Student: The target is a PqqD family protein from Hyphomicrobiales.

Target sequence: MPVDAQCLANSARAYAVSYRRIDGLECNELPEGCVVYDQAREQVHYLNRTATAVLDLCDGNRDADAIADLLQSVFSLPTPPRSDVADCLAALASQGLIEHRP

Starting binder: NETRKEKYLRYIEDVLEGKIPNNEGLTYAARLAFLVLEALEKGEIEDGEFLIISIPKKELEEEKEEILEKIIEKLKKLNQ

Here is the predicted structure of the unmutated complex.
């Protein structure tokens, strides 16, 4: 009996979370990226241009699919970078730079 | 064509000329950016994907003025 993976994926999409940048971060723009100073966690983060764009799109109103679609448009990509965006969001969340919003 | 280093040089010059205030966050920004640019030049890391590099600020505090001086020196050589 095949596993019903497509049904599970559809259910997960129906409850997709949005992402929001944490308040109080000091973001310093660089020519092609940014450096984020997180004084509370005593961490400094370098983000390249594309990772910076993901962080900028985390406004509390966009899920991962919406972010990937916007990046496709902004960078004129042939397909939405869904896997890379998901990985980037996970990395940002693990570093405490963004939070999930229901 | 303006390179990534030329854009970074302009940013650093603005800080040094007082056009934007130098503060703790800008000091860490300069230090971490310098380390990343060196690593990219040496081929130790590759750009072109989503790149995030995170470092405790403690690792950046020990070389405050020395790192900034190295960044300035490298950027002067870029303009030659």
């Amino acid at each position: 009996m095949p596993v019903d993976a497509q049904c599970l994926a559809n259910s997960a999409r129906a409850y997709a979370v949005s992402y929001r940048r944490i308040d109080g971060l000091e973001c310093n723009e660089l020519p092609e990226g940014c450096v984020v100073y997180d004084q509370a966690r005593e961490q400094v983060h370098y983000l390249n241009r594309t990772a910076t764009a993901v962080l900028d799109l985390c406004d509390g109103n966009r899920d991962a699919d919406a972010i990937a679609d916007l990046l496709q448009s902004v960078f004129s990509l042939p397909t939405p970078p869904r896997s890379d965006v998901a990985d980037c969001l996970a990395a940002l969340a693990s570093q405490g730079l963004i939070e999930h919003r229901p | 064509n303006e390179t990534r280093k030329e854009k970074y040089l302009r940013y650093i010059e603005d800080v040094l000329e007082g056009k934007i205030p130098n503060n703790e966050g800008l000091t860490y920004a300069a230090r971490l950016a310098f380390l990343v640019l060196e690593a990219l030049e040496k081929g130790e890391i590759e750009d072109g994907e989503f790149l995030i590099i995170s470092i405790p600020k403690k690792e950046l505090e020990e070389e405050k003025e020395e790192i900034l001086e190295k960044i300035i020196e490298k950027l002067k050589k870029l303009n030659q």

Tutor: All structures and binding outcomes here are computed predictions, not measurements.

Student: The first step mutates binder Y to F at position 28, in helix 2, and K to H at position 57, in helix 3. Y28 touches target Y37 and V44; K57 hydrogen-bonds to target Y37 and the E42 backbone. How would engagement change?

Tutor: Predicted engagement is about unchanged, so the starting design stays. Both replacements keep those contacts, suggesting that the Y28 hydroxyl and K57 charge are dispensable.

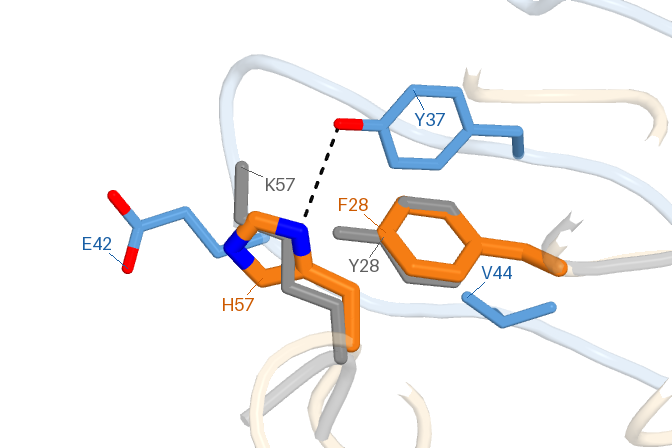
Y to F at position 28 and K to H at position 57, with old side chains gray, new ones orange, and target Y37, E42 and V44 blue. Here and below, any dashes link polar atoms that lie close in one sampled model; a bond that most other predictions lack is treated as absent in the text.

Student: What would you anticipate from L to H at position 26, F to I at position 50 and S to L at position 54? L26 touches target N28, loop residue F50 rests against target T50, V54, L71, D84 and C88, and strand residue S54 hydrogen-bonds to target H45 and Q95.

Tutor: A large predicted decline. H26 still meets N28, but I50 loses target V54 and L71, and L54 loses both hydrogen bonds. Either loss could be responsible.

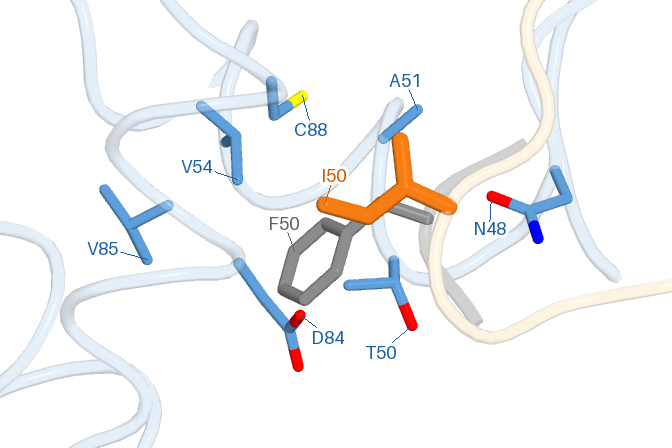
F to I at position 50, near target T50, V54, D84 and C88.

Student: What's the verdict on Y to V at position 8, in helix 1, with K to L at position 57? Y8 touches target L30 and P31; K57 meets target Y37 and E42.

Tutor: Indifferent: no real predicted change, so neither is kept. V8 retains only P31. L57 loses the Y37 hydrogen bond but keeps the backbone bond and adds contact with target Q43 and V44, which may compensate.

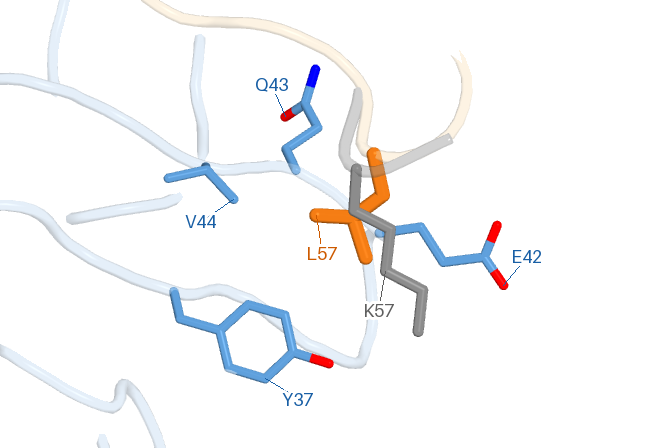
K to L at position 57, near target Y37, E42, Q43 and V44.

Student: Claim: L to F at position 26, where helix 2 touches target N28, leaves binding about equal. True or false?

Tutor: True, as modelled, and L26 stays. F26 has no stable target contact, while binder R4 gains a salt bridge to target E32. The leucine's contact seems to matter little.

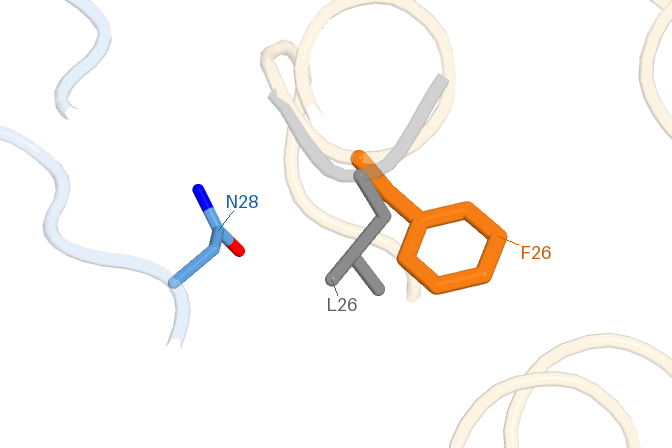
L to F at position 26, near target N28.

Student: Is Y to L at position 8 with A to L at position 30 a gain or a loss? Y8 lies against target L30 and P31; A30, in helix 2, has no lasting target contact.

Tutor: A predicted gain, making this the best design so far. L8 gives up the tyrosine's contacts, and binder L30 only grazes target L30. Binder K7 now meets target E32, while binder D47 loses its hydrogen bond to target N48. These contacts don't readily explain the gain.

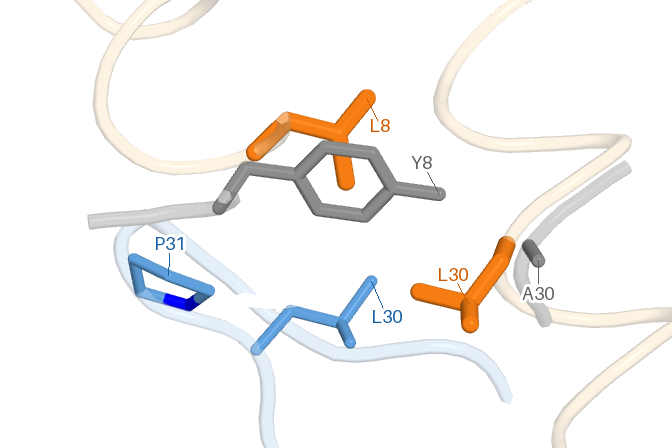
Y to L at position 8 and A to L at position 30, near target L30 and P31.

Student: How would L to F at position 26 and A to E at position 33 change engagement? These helix 2 residues touch target N28 and Y46, respectively.

Tutor: They weaken predicted engagement. F26 merely brushes N28, and E33 contacts target L30 instead of Y46. Since F26 alone is neutral earlier, the likelier cause is glutamate's charge among hydrophobic neighbors.

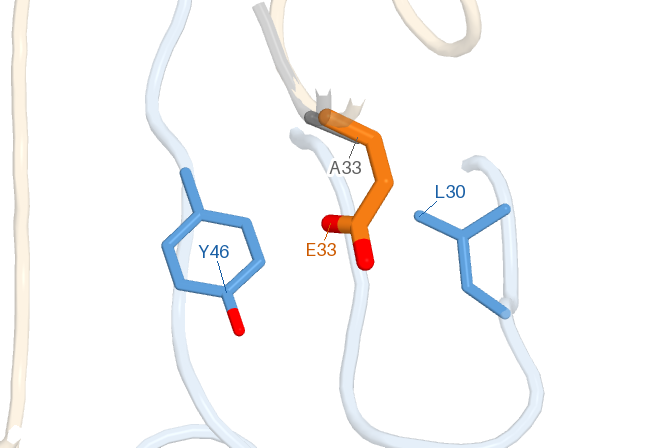
A to E at position 33, near target L30 and Y46.

Student: Suppose we try L to E at position 26, F to L at position 50 and S to E at position 54. L26 touches target N28, F50 the pocket around target V54 and L71, and S54 target H45 and Q95. What do you anticipate?

Tutor: A steep predicted decline. L50 reaches neither V54 nor L71, E54 loses the H45 hydrogen bond, and E26 hardly meets N28. Leucine may underfill the pocket, though this step doesn't isolate it.

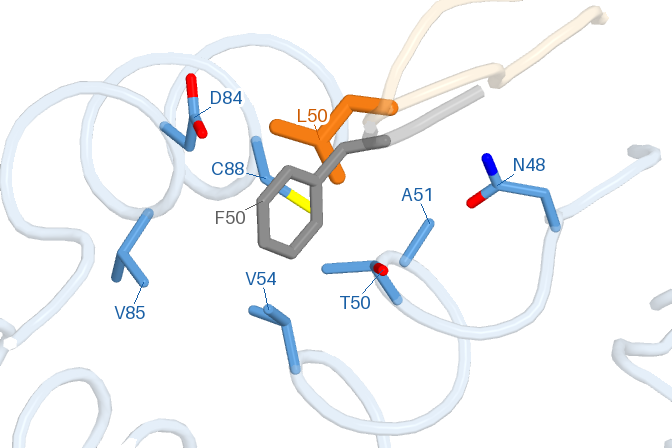
F to L at position 50, near target T50, A51, V54, D84 and C88.

Student: What's the verdict on E to A at position 49, F to R at position 50 and K to W at position 57? Loop residue E49 makes backbone hydrogen bonds to target N48 and T50, F50 fills its pocket, and K57 meets target Y37 and E42.

Tutor: Strongly unfavorable: much weaker predicted binding. The binder cannot be placed reliably, so its new contacts are unknown. Putting a charge into a largely nonpolar pocket is one plausible cause.

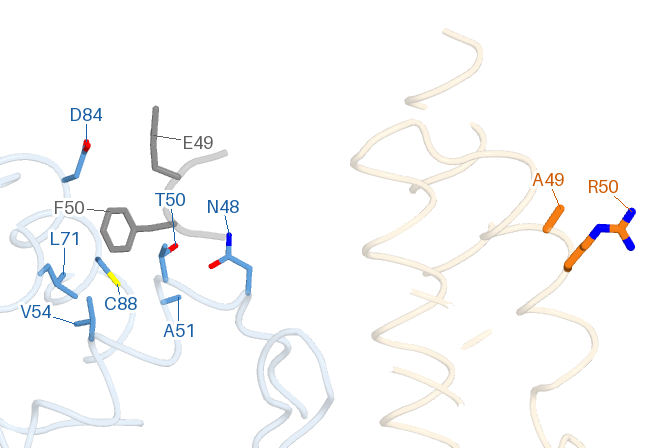
E to A at position 49 and F to R at position 50, overlaid on the earlier design's pose near target N48, T50, V54 and L71.

Student: Claim: binding stays about equal with K to H at position 7, E to K at position 49 and F to K at position 50. K7, in helix 1, forms a salt bridge with target E32, E49 sits near the like-charged target D84, and F50 occupies the pocket. True or false?

Tutor: False; the variant is predicted to bind worse. H7 hydrogen-bonds to E32 and K49 gains a salt bridge to D84, but K50 touches only target D87 and C88. Losing the aromatic packing probably outweighs the new charge pair.

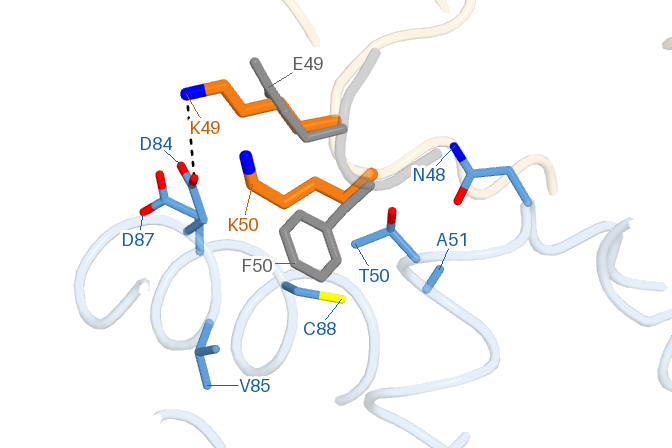
E to K at position 49 and F to K at position 50, near target T50, D84, D87 and C88.

Student: Is G to H at position 48 with E to D at position 49 a gain or a loss? Both loop residues hydrogen-bond through their backbones to target N48, and E49 also to T50.

Tutor: Seemingly a gain in predicted binding, and both mutations carry forward. H48 keeps its bond, while D49 only skims N48 and T50 and no longer sits close to target D84. Binder F50 gains a backbone bond to T50 and contacts with target P81 and V85. Less repulsion and a better seated ring may both help.

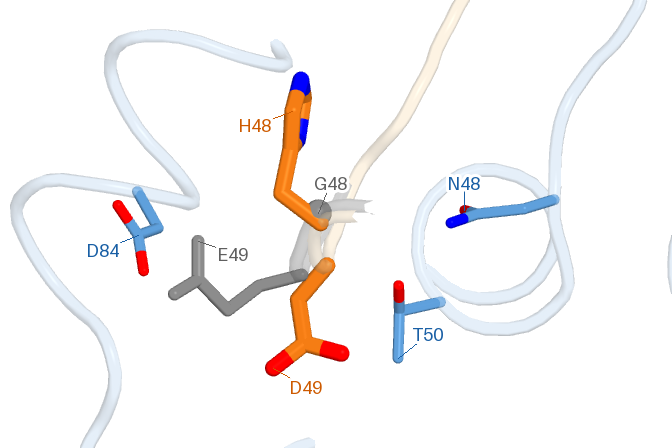
G to H at position 48 and E to D at position 49, near target N48, T50 and D84.

Student: How would K to M at position 7, I to D at position 53 and K to R at position 57 change engagement? K7 pairs with target E32; strand residue I53 and K57 bond to the backbones of target Y46 and E42, respectively.

Tutor: Modelled engagement stays about the same, so none is kept. M7 loses the E32 salt bridge and R57 gains one with E42, possibly an even trade. Both backbone bonds survive, as they need no particular side chain.

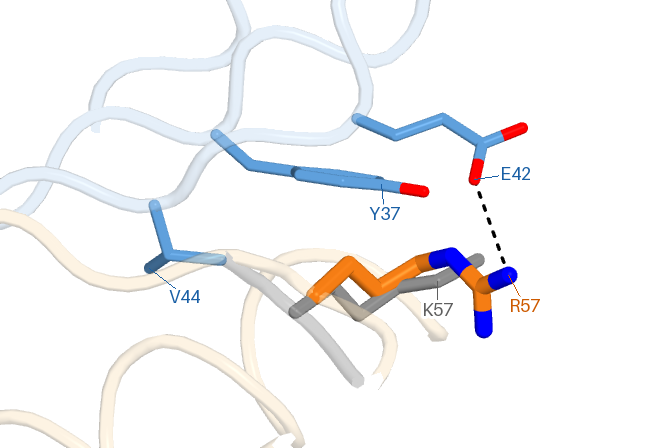
K to R at position 57, near target Y37, E42 and V44.

Student: What would you anticipate from V to T at position 36, where helix 2 leans on target Y46?

Tutor: A predicted improvement, and T36 joins the best design so far. Threonine, similar in shape but more polar, still touches Y46. Elsewhere, binder E24 gains a hydrogen bond to target Y37, but the local contacts offer no clear explanation.

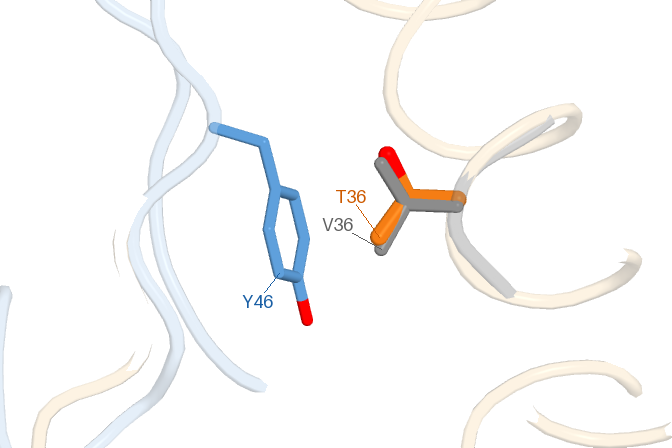
V to T at position 36, near target Y46.

Student: What's the verdict on G to K at position 25 and L to Q at position 51? G25, in helix 2, grazes target E26, N28 and Y37; loop residue L51 lies against target N48, making backbone hydrogen bonds.

Tutor: Unfavorable: far weaker predicted binding. Q51 keeps those contacts and K25 gains a salt bridge to E26, but binder E24 loses its Y37 bond, and binder R4 and K7 lose some packing. The long lysine may displace the helices, though Q51 could also contribute.

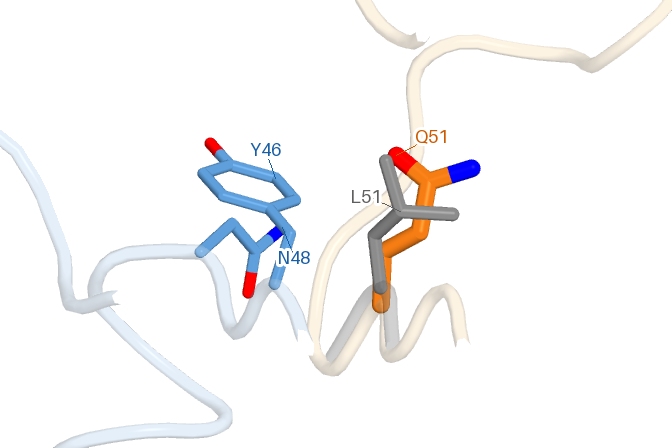
L to Q at position 51, near target Y46 and N48.

Student: Claim: K to L at position 5, a helix 1 site without persistent target contact, leaves binding about equal. True or false?

Tutor: True, by prediction, so K5 stays. L5 doesn't engage the target either, which probably explains the indifference despite some shifted contacts elsewhere.

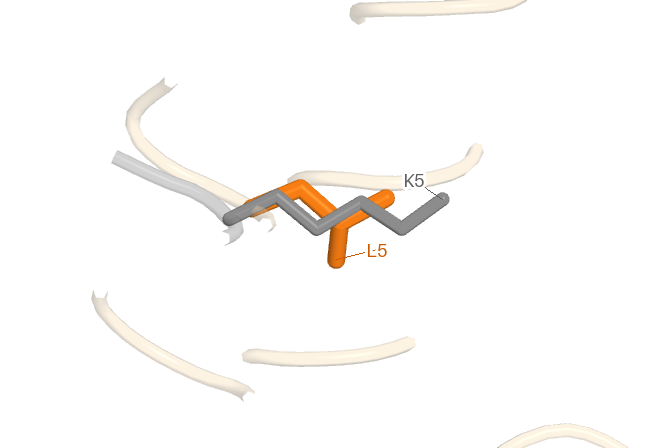
K to L at position 5, with no target residue close enough to show.

Student: Is N to R at position 23 with A to F at position 29 a gain or a loss? Loop residue N23 brushes target E26; A29, in helix 2, sits against target N28 and V35.

Tutor: A large predicted loss. R23 forms a salt bridge with E26 and a hydrogen bond to N28, and F29 adds target L30. Yet binder Y11 loses target P31, and binder E24 its bond to target Y37. The ring may wedge the helix away.

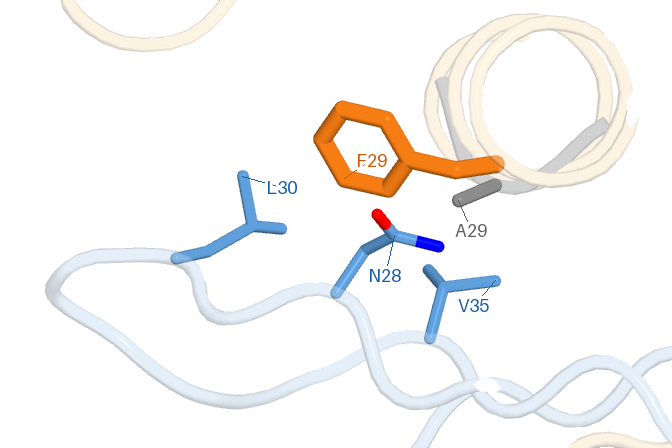
A to F at position 29, near target N28, L30 and V35.

Student: How would A to M at position 29 and S to T at position 54 change engagement? A29 touches target N28 and V35; S54 hydrogen-bonds to target H45.

Tutor: They greatly weaken computed engagement. T54 keeps its bond and M29 extends to target V36 and Y37, but binder E24 loses its Y37 bond and binder A33 leaves target Y46. Crowding at position 29 again seems likely, although it isn't tested alone.

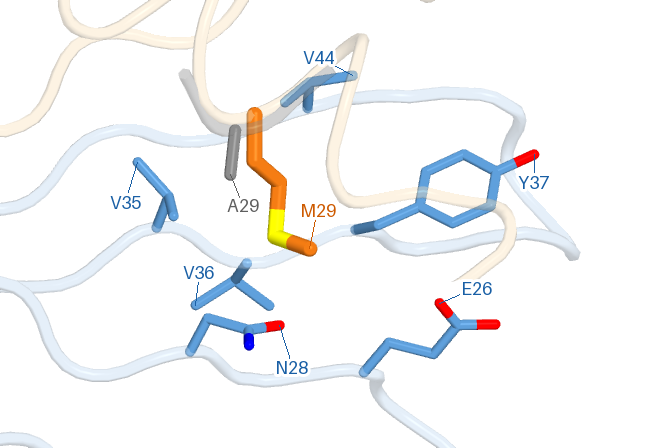
A to M at position 29, near target N28, V35, V36 and Y37.

Student: What would you anticipate from G to S at position 25, L to A at position 32 and T to V at position 36? Along helix 2, G25 skims target E26, N28 and Y37, L32 touches target V44, H45 and Y46, and T36 touches Y46.

Tutor: A predicted improvement, and all three carry forward. S25 settles against E26 and Y37 and hydrogen-bonds to N28; A32 keeps only V44, and V36 still meets Y46. Since V36 reverses an earlier gain, the benefit probably comes from serine's bond, a closer fit allowed by alanine, or both.

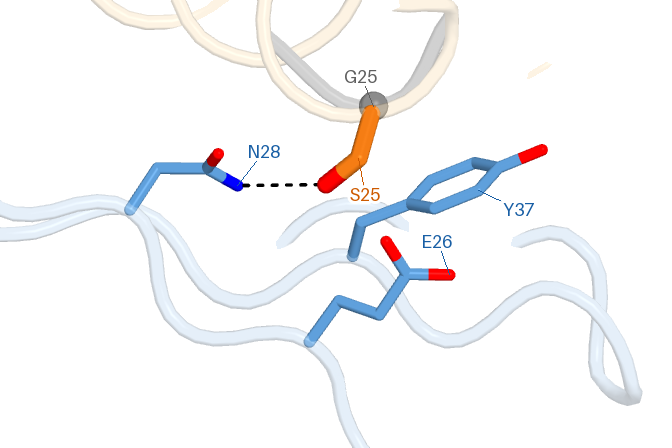
G to S at position 25, near target E26, N28 and Y37.

Student: What's the verdict on L to Y at position 8 and L to S at position 60? L8 scarcely reaches target L30; L60, in helix 3, rests on target V44.

Tutor: Unfavorable: much weaker predicted binding. Y8 regains target L30 and P31, but S60 loses V44, and binder A33 loses target Y46. Uncovering the hydrophobic V44 may be costly, though tyrosine could share the blame.

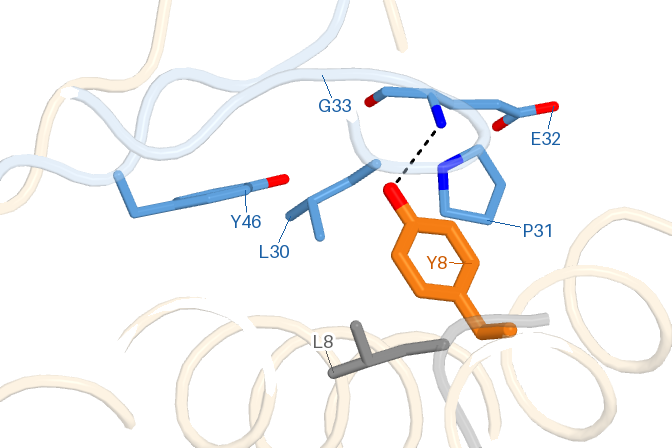
L to Y at position 8, near target L30, P31 and Y46.

Student: Which design is best overall?

Tutor: The one from step 17, predicted to bind far better than the start, with a confidently modelled interface. Its changed residues are L8, S25, L30, A32, H48 and D49.

Final binder: NETRKEKLLRYIEDVLEGKIPNNESLTYALRAAFLVLEALEKGEIEDHDFLIISIPKKELEEEKEEILEKIIEKLKKLNQ

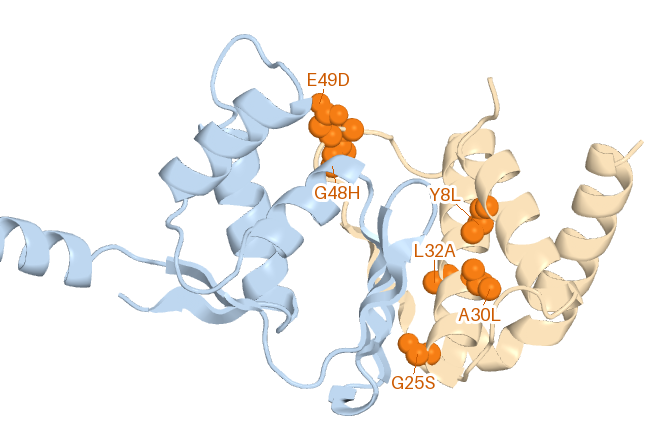
The final complex, with the target pale blue, the binder pale orange and side chains that differ from the start as orange spheres.

Student: What does this target want from a binder?

Tutor: The predictions favor phenylalanine at binder position 50, reaching target V54 and L71; every variant with an aliphatic or charged replacement fares worse, though always alongside other mutations. Next to it, binder L51, I53, I55 and K57 pair backbones with target N48, Y46, V44 and E42, and positions 53 and 57 tolerate some side-chain variety. The favored design also keeps S54 bonded to target H45, hydrophobic I52 against target L47 and L92, and L60 on target V44, with H48 and D49 preferred together in the loop.

Along helix 2, the predictions favor small side chains: serine at 25 and alanine at 29, 32 and 33. They argue against bulk at 25 or 29, charge at 33 or 50, and possibly a small polar residue at 60. New salt bridges do not appear to make up for a disturbed fit.